# An antibody Fv against the strands of an (R)-specific enoyl-CoA hydratase

The Fv covered a patch of β-strands and adjoining loops on an (R)-specific enoyl-CoA hydratase from Alphaproteobacteria, a surface that mixed hydrophobic side chains with serines and charged residues. All structures and effects on binding were computed rather than measured, with each verdict reflecting how a structure prediction model rated the interface.

Target sequence: MKNDNITKSFRDMSLGMSSNFERIVTEEHINLFSEVSGDKNPLHLDEDFAKKTIFEGRIAHGMLTASHISAAIVNFAGPGWIYINQSLKFRSPVRIGDRVDTYLEVDKLIPEKFLVQMSTVCSVDKTIIIEGSATIKSPVN

Starting Fv: VH: QVQLQESGAGLVKPSETLSLTCGVAGGSMGRKVWSWIRQPPGKGLEWIGEILPIFLTVYNPSLKSRVTISVDTSKSQFSLKLSSVTAADTAVYYCARRPIQYGSSSAFDYWGQGTLVTVSS VL: DIQMTQSPSILSASVGDRVTITCRASQSVGDDLAWYQQKPGKAPTLVIYDASKLGSGVPSRFSGTESGTEFTLTISSLQPDDFATYYCQQLDGIPFTFGQGTKLEIK

Computed backbone of the complex, before any changes:
Amino acid sequence: MKNDNITKSFRDMSLGMSSNFERIVTEEHINLFSEVSGDKNPLHLDEDFAKKTIFEGRIAHGMLTASHISAAIVNFAGPGWIYINQSLKFRSPVRIGDRVDTYLEVDKLIPEKFLVQMSTVCSVDKTIIIEGSATIKSPVN
Amino acid sequence: QVQLQESGAGLVKPSETLSLTCGVAGGSMGRKVWSWIRQPPGKGLEWIGEILPIFLTVYNPSLKSRVTISVDTSKSQFSLKLSSVTAADTAVYYCARRPIQYGSSSAFDYWGQGTLVTVSS
Amino acid sequence: DIQMTQSPSILSASVGDRVTITCRASQSVGDDLAWYQQKPGKAPTLVIYDASKLGSGVPSRFSGTESGTEFTLTISSLQPDDFATYYCQQLDGIPFTFGQGTKLEIK
Repeated sequence: MKNDNITKSFRDMSLGMSSNFERIVTEEHINLFSEVSGDKNPLHLDEDFAKKTIFEGRIAHGMLTASHISAAIVNFAGPGWIYINQSLKFRSPVRIGDRVDTYLEVDKLIPEKFLVQMSTVCSVDKTIIIEGSATIKSPVN
Repeated sequence: QVQLQESGAGLVKPSETLSLTCGVAGGSMGRKVWSWIRQPPGKGLEWIGEILPIFLTVYNPSLKSRVTISVDTSKSQFSLKLSSVTAADTAVYYCARRPIQYGSSSAFDYWGQGTLVTVSS
Repeated sequence: DIQMTQSPSILSASVGDRVTITCRASQSVGDDLAWYQQKPGKAPTLVIYDASKLGSGVPSRFSGTESGTEFTLTISSLQPDDFATYYCQQLDGIPFTFGQGTKLEIK
């Protein structure tokens, strides 16, 4: 079991700290995300429909892939950190079976608010698929 | 001030590989996106692709099969290789920098001076 | 690919004129739009980023506005240094495409 239940304090954060998180996107994940989110777009669920689009086949929900960032943050910072905001730019599609790598890097510390800002970049096979940033808040009182 | 400078051969034979290096001075390469952009003589600009210093890339789909961008942060350099060139690849090649998407998009804020590469027999 | 269409292709104007250059995107790009100035034999330089924000060191006579998919670069009182070619670029989706350019010439 990974040692991911140790929560960092704000004081433990420094500029340039980084983390990697890996997760494979599966057909089951897409079906579950469609159920939980209500996003039934046939672009993600219906291969015959998706083949007629510019993507030429099914692609994962962009937001399913982006949800890996949330998991990466918990793995990096530990439980209890509060997710404040996220910006996302979708650069490339994700296909069923793709291994998504999520890279986090601490970019800015705001000690008066106990906020950490970070780069959040997802990739598949070294190709950028999501580029973005997040702000998280320390669980300290 | 960040400064960018292209270098490499100015003449390349058809079917061969165009190879350029961009030297980066006056700043760290980290947390920035490093790009190649080209301009055929008398024509507009075309974005070729980009690299993050953690070796992540994205390329213009029209060029993806022929382009490789690499980075060496220890030398503060990044490079372009474009294979199987034709006369259509004759252009001024620029290296450029943009920030990573961070709450808002940004633009290419620093450019090299450009280097002409001619593809000719 | 997101197509960026500039108009006019060539604009003749005199020092002191107010000039407007237009760029239209084939689909929404939000505010992920930049304007560059390029003089002959030189690299482009950033004028406007995020559709409306001035680049570092850019004179306040330059401004950018957005309405839907239409973006406008305005020079309120044209100076001799402003005669150049101007390009818009979207940074919303790959490939990051440029407009074909507008050449701003002395009348």

Binder residues carry H: or L: for the heavy or light chain, and target residues have no prefix. Numbering is sequential along each chain and follows no antibody scheme. Each candidate was built on and compared with the reference, the best design up to that point.

## The heavy-chain loops across the strands

The first candidate was H:I54A/H:Y102L/L:L91V. In CDR-H2, H:I54 rested on Y103, while in CDR-H3, H:Y102 lay against D107, Q117 and S133 and hydrogen-bonded to Q117. L:L91 in CDR-L3 grazed R91. The combination was predicted to impair binding. H:A54 still reached Y103 and L:V91 made a backbone hydrogen bond to R91, but H:L102 kept only S133. CDR-H2 also lost contacts with V121 and I128, so thinner packing was a plausible cause.

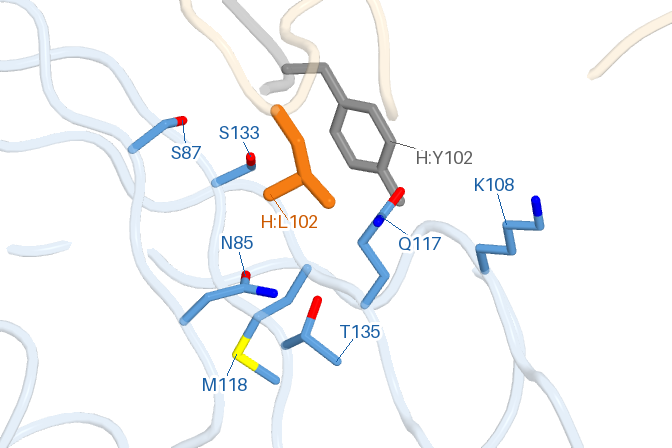
H:Y102L is shown near S87, Q117 and S133, with the old side chain gray, the new one orange and target residues blue. These views use one predicted model apiece and draw its polar contacts as dashes; the text goes by what most predictions agree on, which may be fewer bonds.

H:R31S/H:R98K replaced two salt-bridging arginines: H:R31 in CDR-H1 paired with D107, and H:R98 in CDR-H3 paired with E131 while lying near the like-charged R91. This candidate was expected to be a far weaker binder. It could not be placed reliably on the target. Lysine preserves charge but may not reproduce arginine's hydrogen-bond geometry, although either mutation could have been responsible.

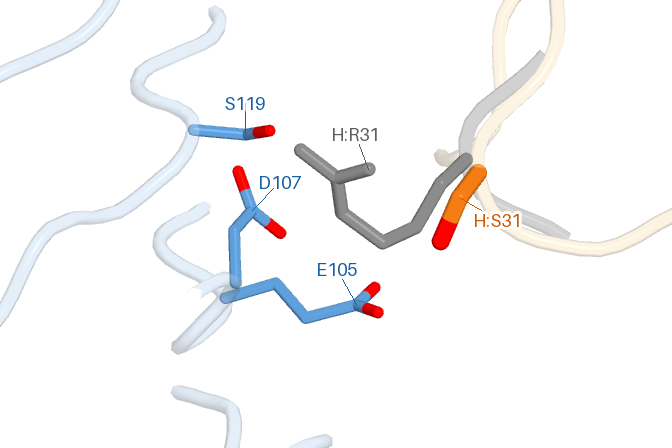
H:R31S is overlaid on the reference pose beside E105, D107 and S119.

H:T57S/H:G103Y altered residues that bonded through their main chains, H:T57 to the backbone of K126 and I128, and H:G103 to S87 and S133. The pair was far inferior by the score and gave no dependable binding geometry. A tyrosine may simply not have fitted where glycine approached the strands so closely.

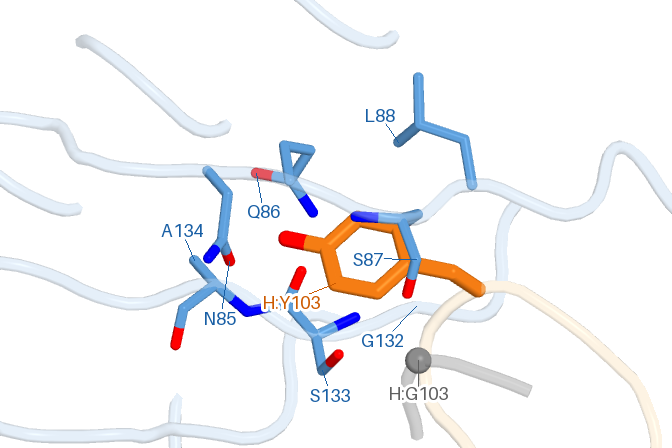
H:G103Y is superimposed on the reference pose near S87, G132 and S133.

In H:P53H/H:Q101N, the proline had no consistent target contact, whereas the glutamine lay against K89 and E131, with a backbone hydrogen bond to the latter. These mutations were predicted to improve binding, and the candidate became the reference. H:H53 brushed Y103 and E105, and H:N101 settled against S133. A new polar group in CDR-H2 or a shorter side chain in CDR-H3 might have helped.

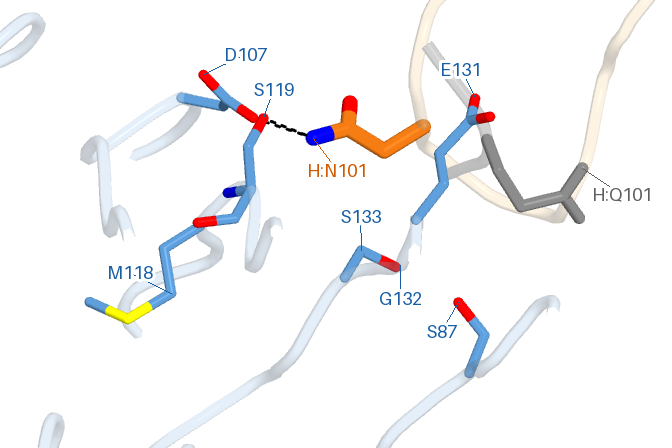
H:Q101N is shown with E131, G132 and S133.

## CDR-H3 and the light chain around K89, R91 and E131

H:I54P/H:N101S/L:F96V changed side chains that leaned on Y103, S133 and R91, respectively. Binding was predicted to weaken sharply, and the model found no convincing placement. Proline may have distorted CDR-H2, or valine may have left R91 without its aromatic partner.

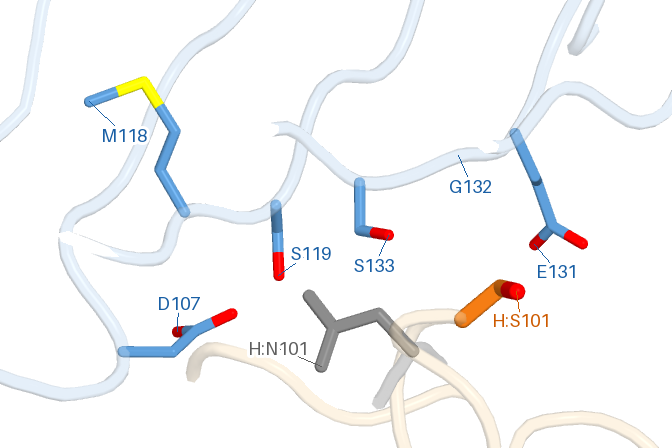
H:N101S is shown among S119, E131 and S133.

L:D32W/L:D92Y put aromatic rings in place of the CDR-L1 and CDR-L3 aspartates that formed salt bridges with K89. L:D92 also made a backbone hydrogen bond to R91. The result was far inferior by the score, with too uncertain a complex to read contacts from. Removing both acidic partners of K89 was the likeliest explanation, though added bulk could have contributed.

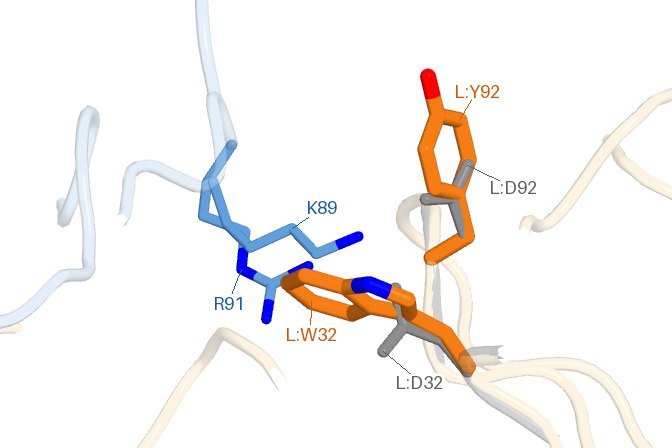
L:D32W/L:D92Y is overlaid on the reference pose next to K89 and R91.

H:P99H/L:I94W enlarged a CDR-H3 proline that skimmed E131 and a CDR-L3 isoleucine that sat against R91. Together they were predicted to impair binding severely. No trustworthy arrangement emerged, perhaps because tryptophan crowded R91 or because the proline had helped shape its loop.

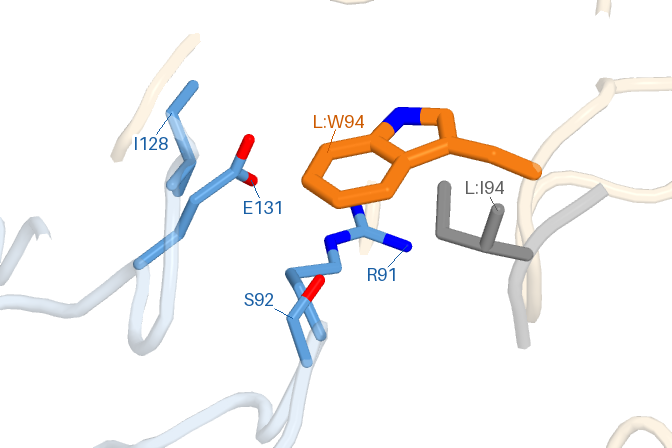
L:I94W is shown with R91, S92, I128 and E131.

H:N101A/H:Y102K changed neighbours in CDR-H3, where the asparagine touched S133 and the tyrosine covered D107 and Q117. Expected to be a stronger binder, this candidate took over as the reference. H:A101 packed against E131 and made a backbone hydrogen bond to it. H:K102 formed a salt bridge with D107 and touched S133, and H:S105 gained a hydrogen bond to R91. Both the compact alanine and the new charge pair may have helped seat the loop.

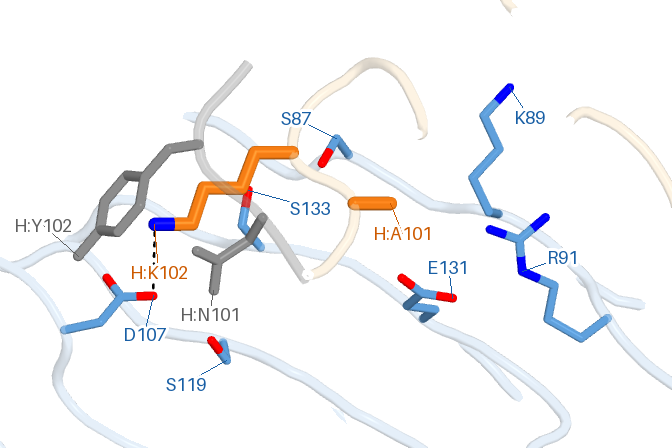
H:N101A/H:Y102K is shown with R91, D107, E131 and S133.

H:R98Y/L:I94T replaced the arginine bridging to E131 and the isoleucine against R91. By the score it was greatly inferior, and its position on the target was unresolved. Both sites had now figured twice in large setbacks, suggesting that their original contacts mattered, although neither was mutated alone.

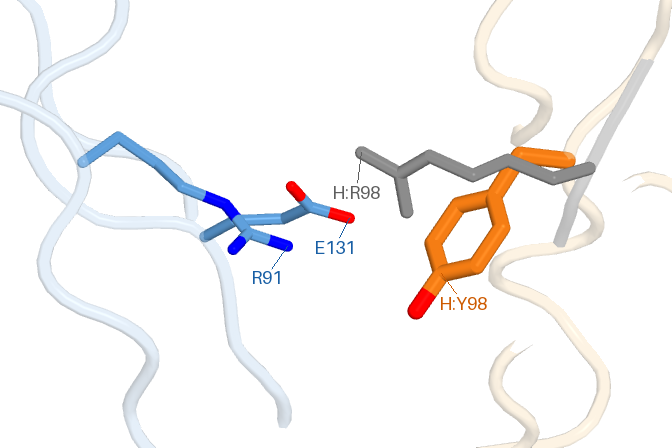
H:R98Y is laid over the reference pose beside R91 and E131.

## The patch around I128 and the acidic edge at D107

H:F55L/H:L56I made conservative changes in CDR-H2, where H:F55 only grazed K126 and H:L56 nestled against S123, K126 and I128. The pair was predicted to weaken binding. Both new residues kept the same partners, but H:L52 lost contact with I128. That explained little, since other mutations could presumably shift such a contact without harm.

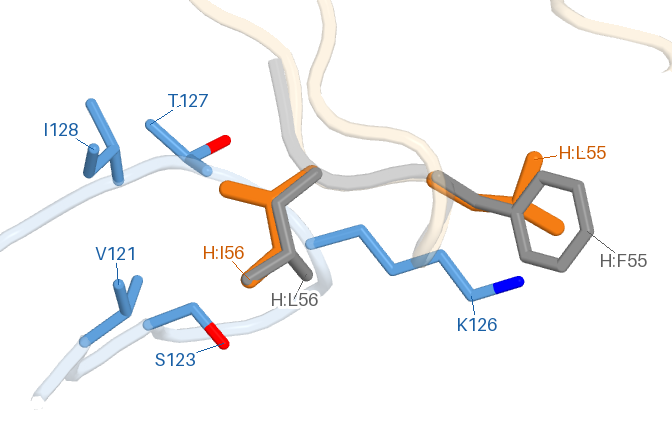
H:F55L/H:L56I is shown with V121, S123, K126 and I128.

Before H:R31T/H:V58N, the arginine formed a salt bridge with E105 and rested on D107, while the valine lay against I128. This candidate was superior by the score, and both mutations were carried forward. H:T31 packed against E105 and D107, H:N58 lightly touched T127 and I128, and H:A101 reached K89. The salt bridge thus appeared dispensable, perhaps because threonine fitted the acidic edge closely. That cast more suspicion on H:R98K in the earlier double mutant.

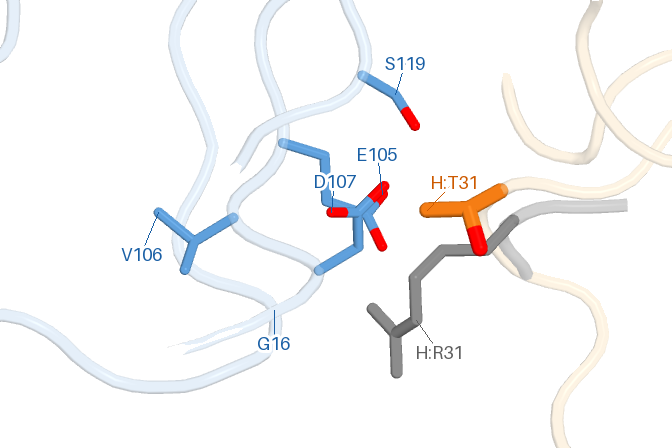
H:R31T is shown beside E105, D107 and S119.

H:V33L/H:F55D/H:K102S changed two residues in marginal contact with E131 and K126, respectively, and a lysine that by then packed only against S133. The trio was predicted to strengthen binding and gave the next reference. Its own contacts were faint: H:L33 with I128 and E131, H:D55 with K126, and H:S102 with S87 and S133.

The benefit may have been indirect, since H:T31 reached S119, H:I100 met G132, and H:N58 hydrogen-bonded to the I128 backbone. These gains apparently outweighed H:L52 parting from I128 and H:S105 from R91.

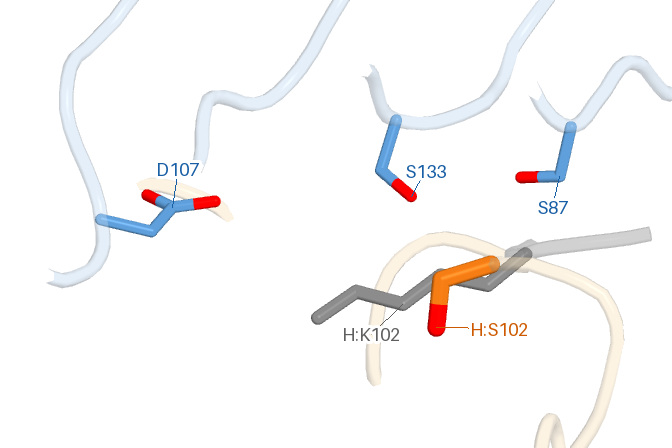
H:K102S is shown with S87, D107 and S133.

H:L33F/H:L52N exchanged one leucine that skimmed I128 and E131 and another that rested on V121. The candidate was expected to be a weaker binder. H:F33 pressed more fully against I128 and E131, and H:L56 reached V121, but H:N52 held no stable contact. H:H53 lost its packing on Y103, H:N58 its bond to I128, and L:I94 its contact with R91. Asparagine probably suited this hydrophobic spot poorly, though the larger ring could also have displaced its neighbours.

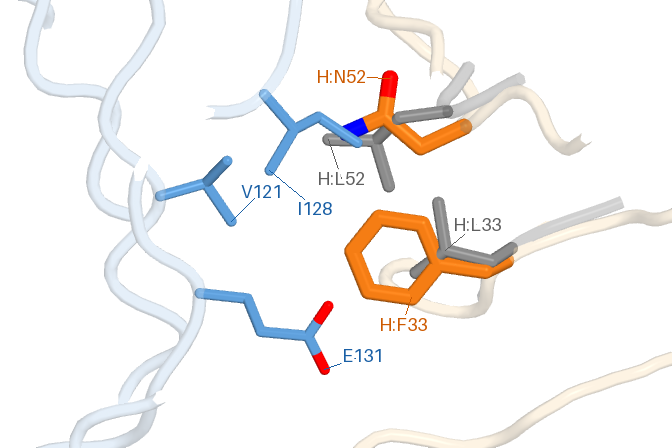
H:L33F/H:L52N is shown with V121, I128 and E131.

H:L56W/H:A101E enlarged the leucine lying on S123, K126 and I128 and the alanine held against E131. Predicted binding was essentially unchanged, so the reference stayed. H:W56 kept the leucine's partners and added D101, T102, Y103, V121 and C122. H:E101 lay against D107 instead of E131, H:I100 moved from G132 to S119, and L:D92 lost its salt bridge with K89. Broader packing may have been offset by placing a carboxylate among acidic residues.

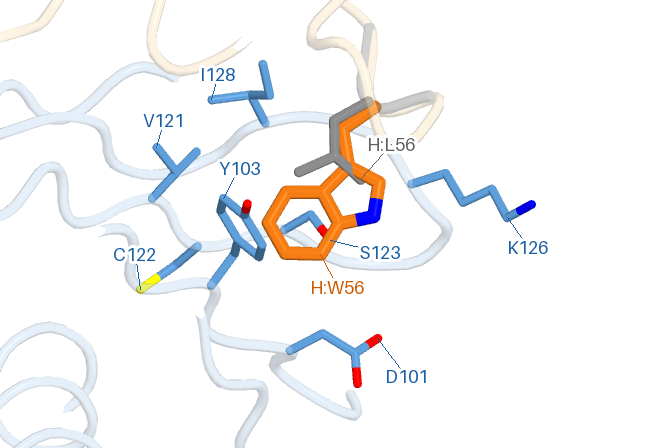
H:L56W is shown amid Y103, V121, S123, K126 and I128.

## The interface as a whole

The best design overall carried H:R31T/H:V33L/H:P53H/H:F55D/H:V58N/H:Q101A/H:Y102S, with the light chain unchanged. It was far superior to the start by the score, and its interface was modelled with confidence.

Its sequence: VH: QVQLQESGAGLVKPSETLSLTCGVAGGSMGTKLWSWIRQPPGKGLEWIGEILHIDLTNYNPSLKSRVTISVDTSKSQFSLKLSSVTAADTAVYYCARRPIASGSSSAFDYWGQGTLVTVSS VL: DIQMTQSPSILSASVGDRVTITCRASQSVGDDLAWYQQKPGKAPTLVIYDASKLGSGVPSRFSGTESGTEFTLTISSLQPDDFATYYCQQLDGIPFTFGQGTKLEIK

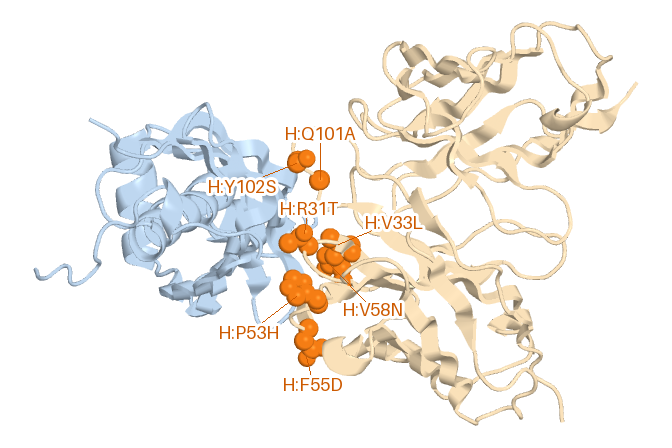
The whole complex is shown with the target pale blue, the binder pale orange and side chains that differ from the start as orange spheres.

Because mutations always came in groups, the preferences at single positions remain inferences. Around the charged residues, the predictions favored aspartates at L:32 and L:92 for K89, arginine at H:98 for E131, and the hydrophobic L:I94 and L:F96 against R91.

In CDR-H2 they favored aliphatic side chains, with H:L52 on V121, H:I54 on Y103 and H:L56 on S123, K126 and I128, although tryptophan seemed tolerable at H:56. Hydrogen bonds framed this packing, from H:H53 to Y103 and E105, and from the H:T57 backbone and H:N58 to the target's main chain around I128.

Close to the strands, compact residues served well: H:T31 by D107, H:A101 on E131, and glycine at H:103, while H:102 did not need a large side chain. The predictions argued against bulk at H:103 or L:94, a polar residue at H:52, proline at H:54, and replacing the charged partners of K89 and E131.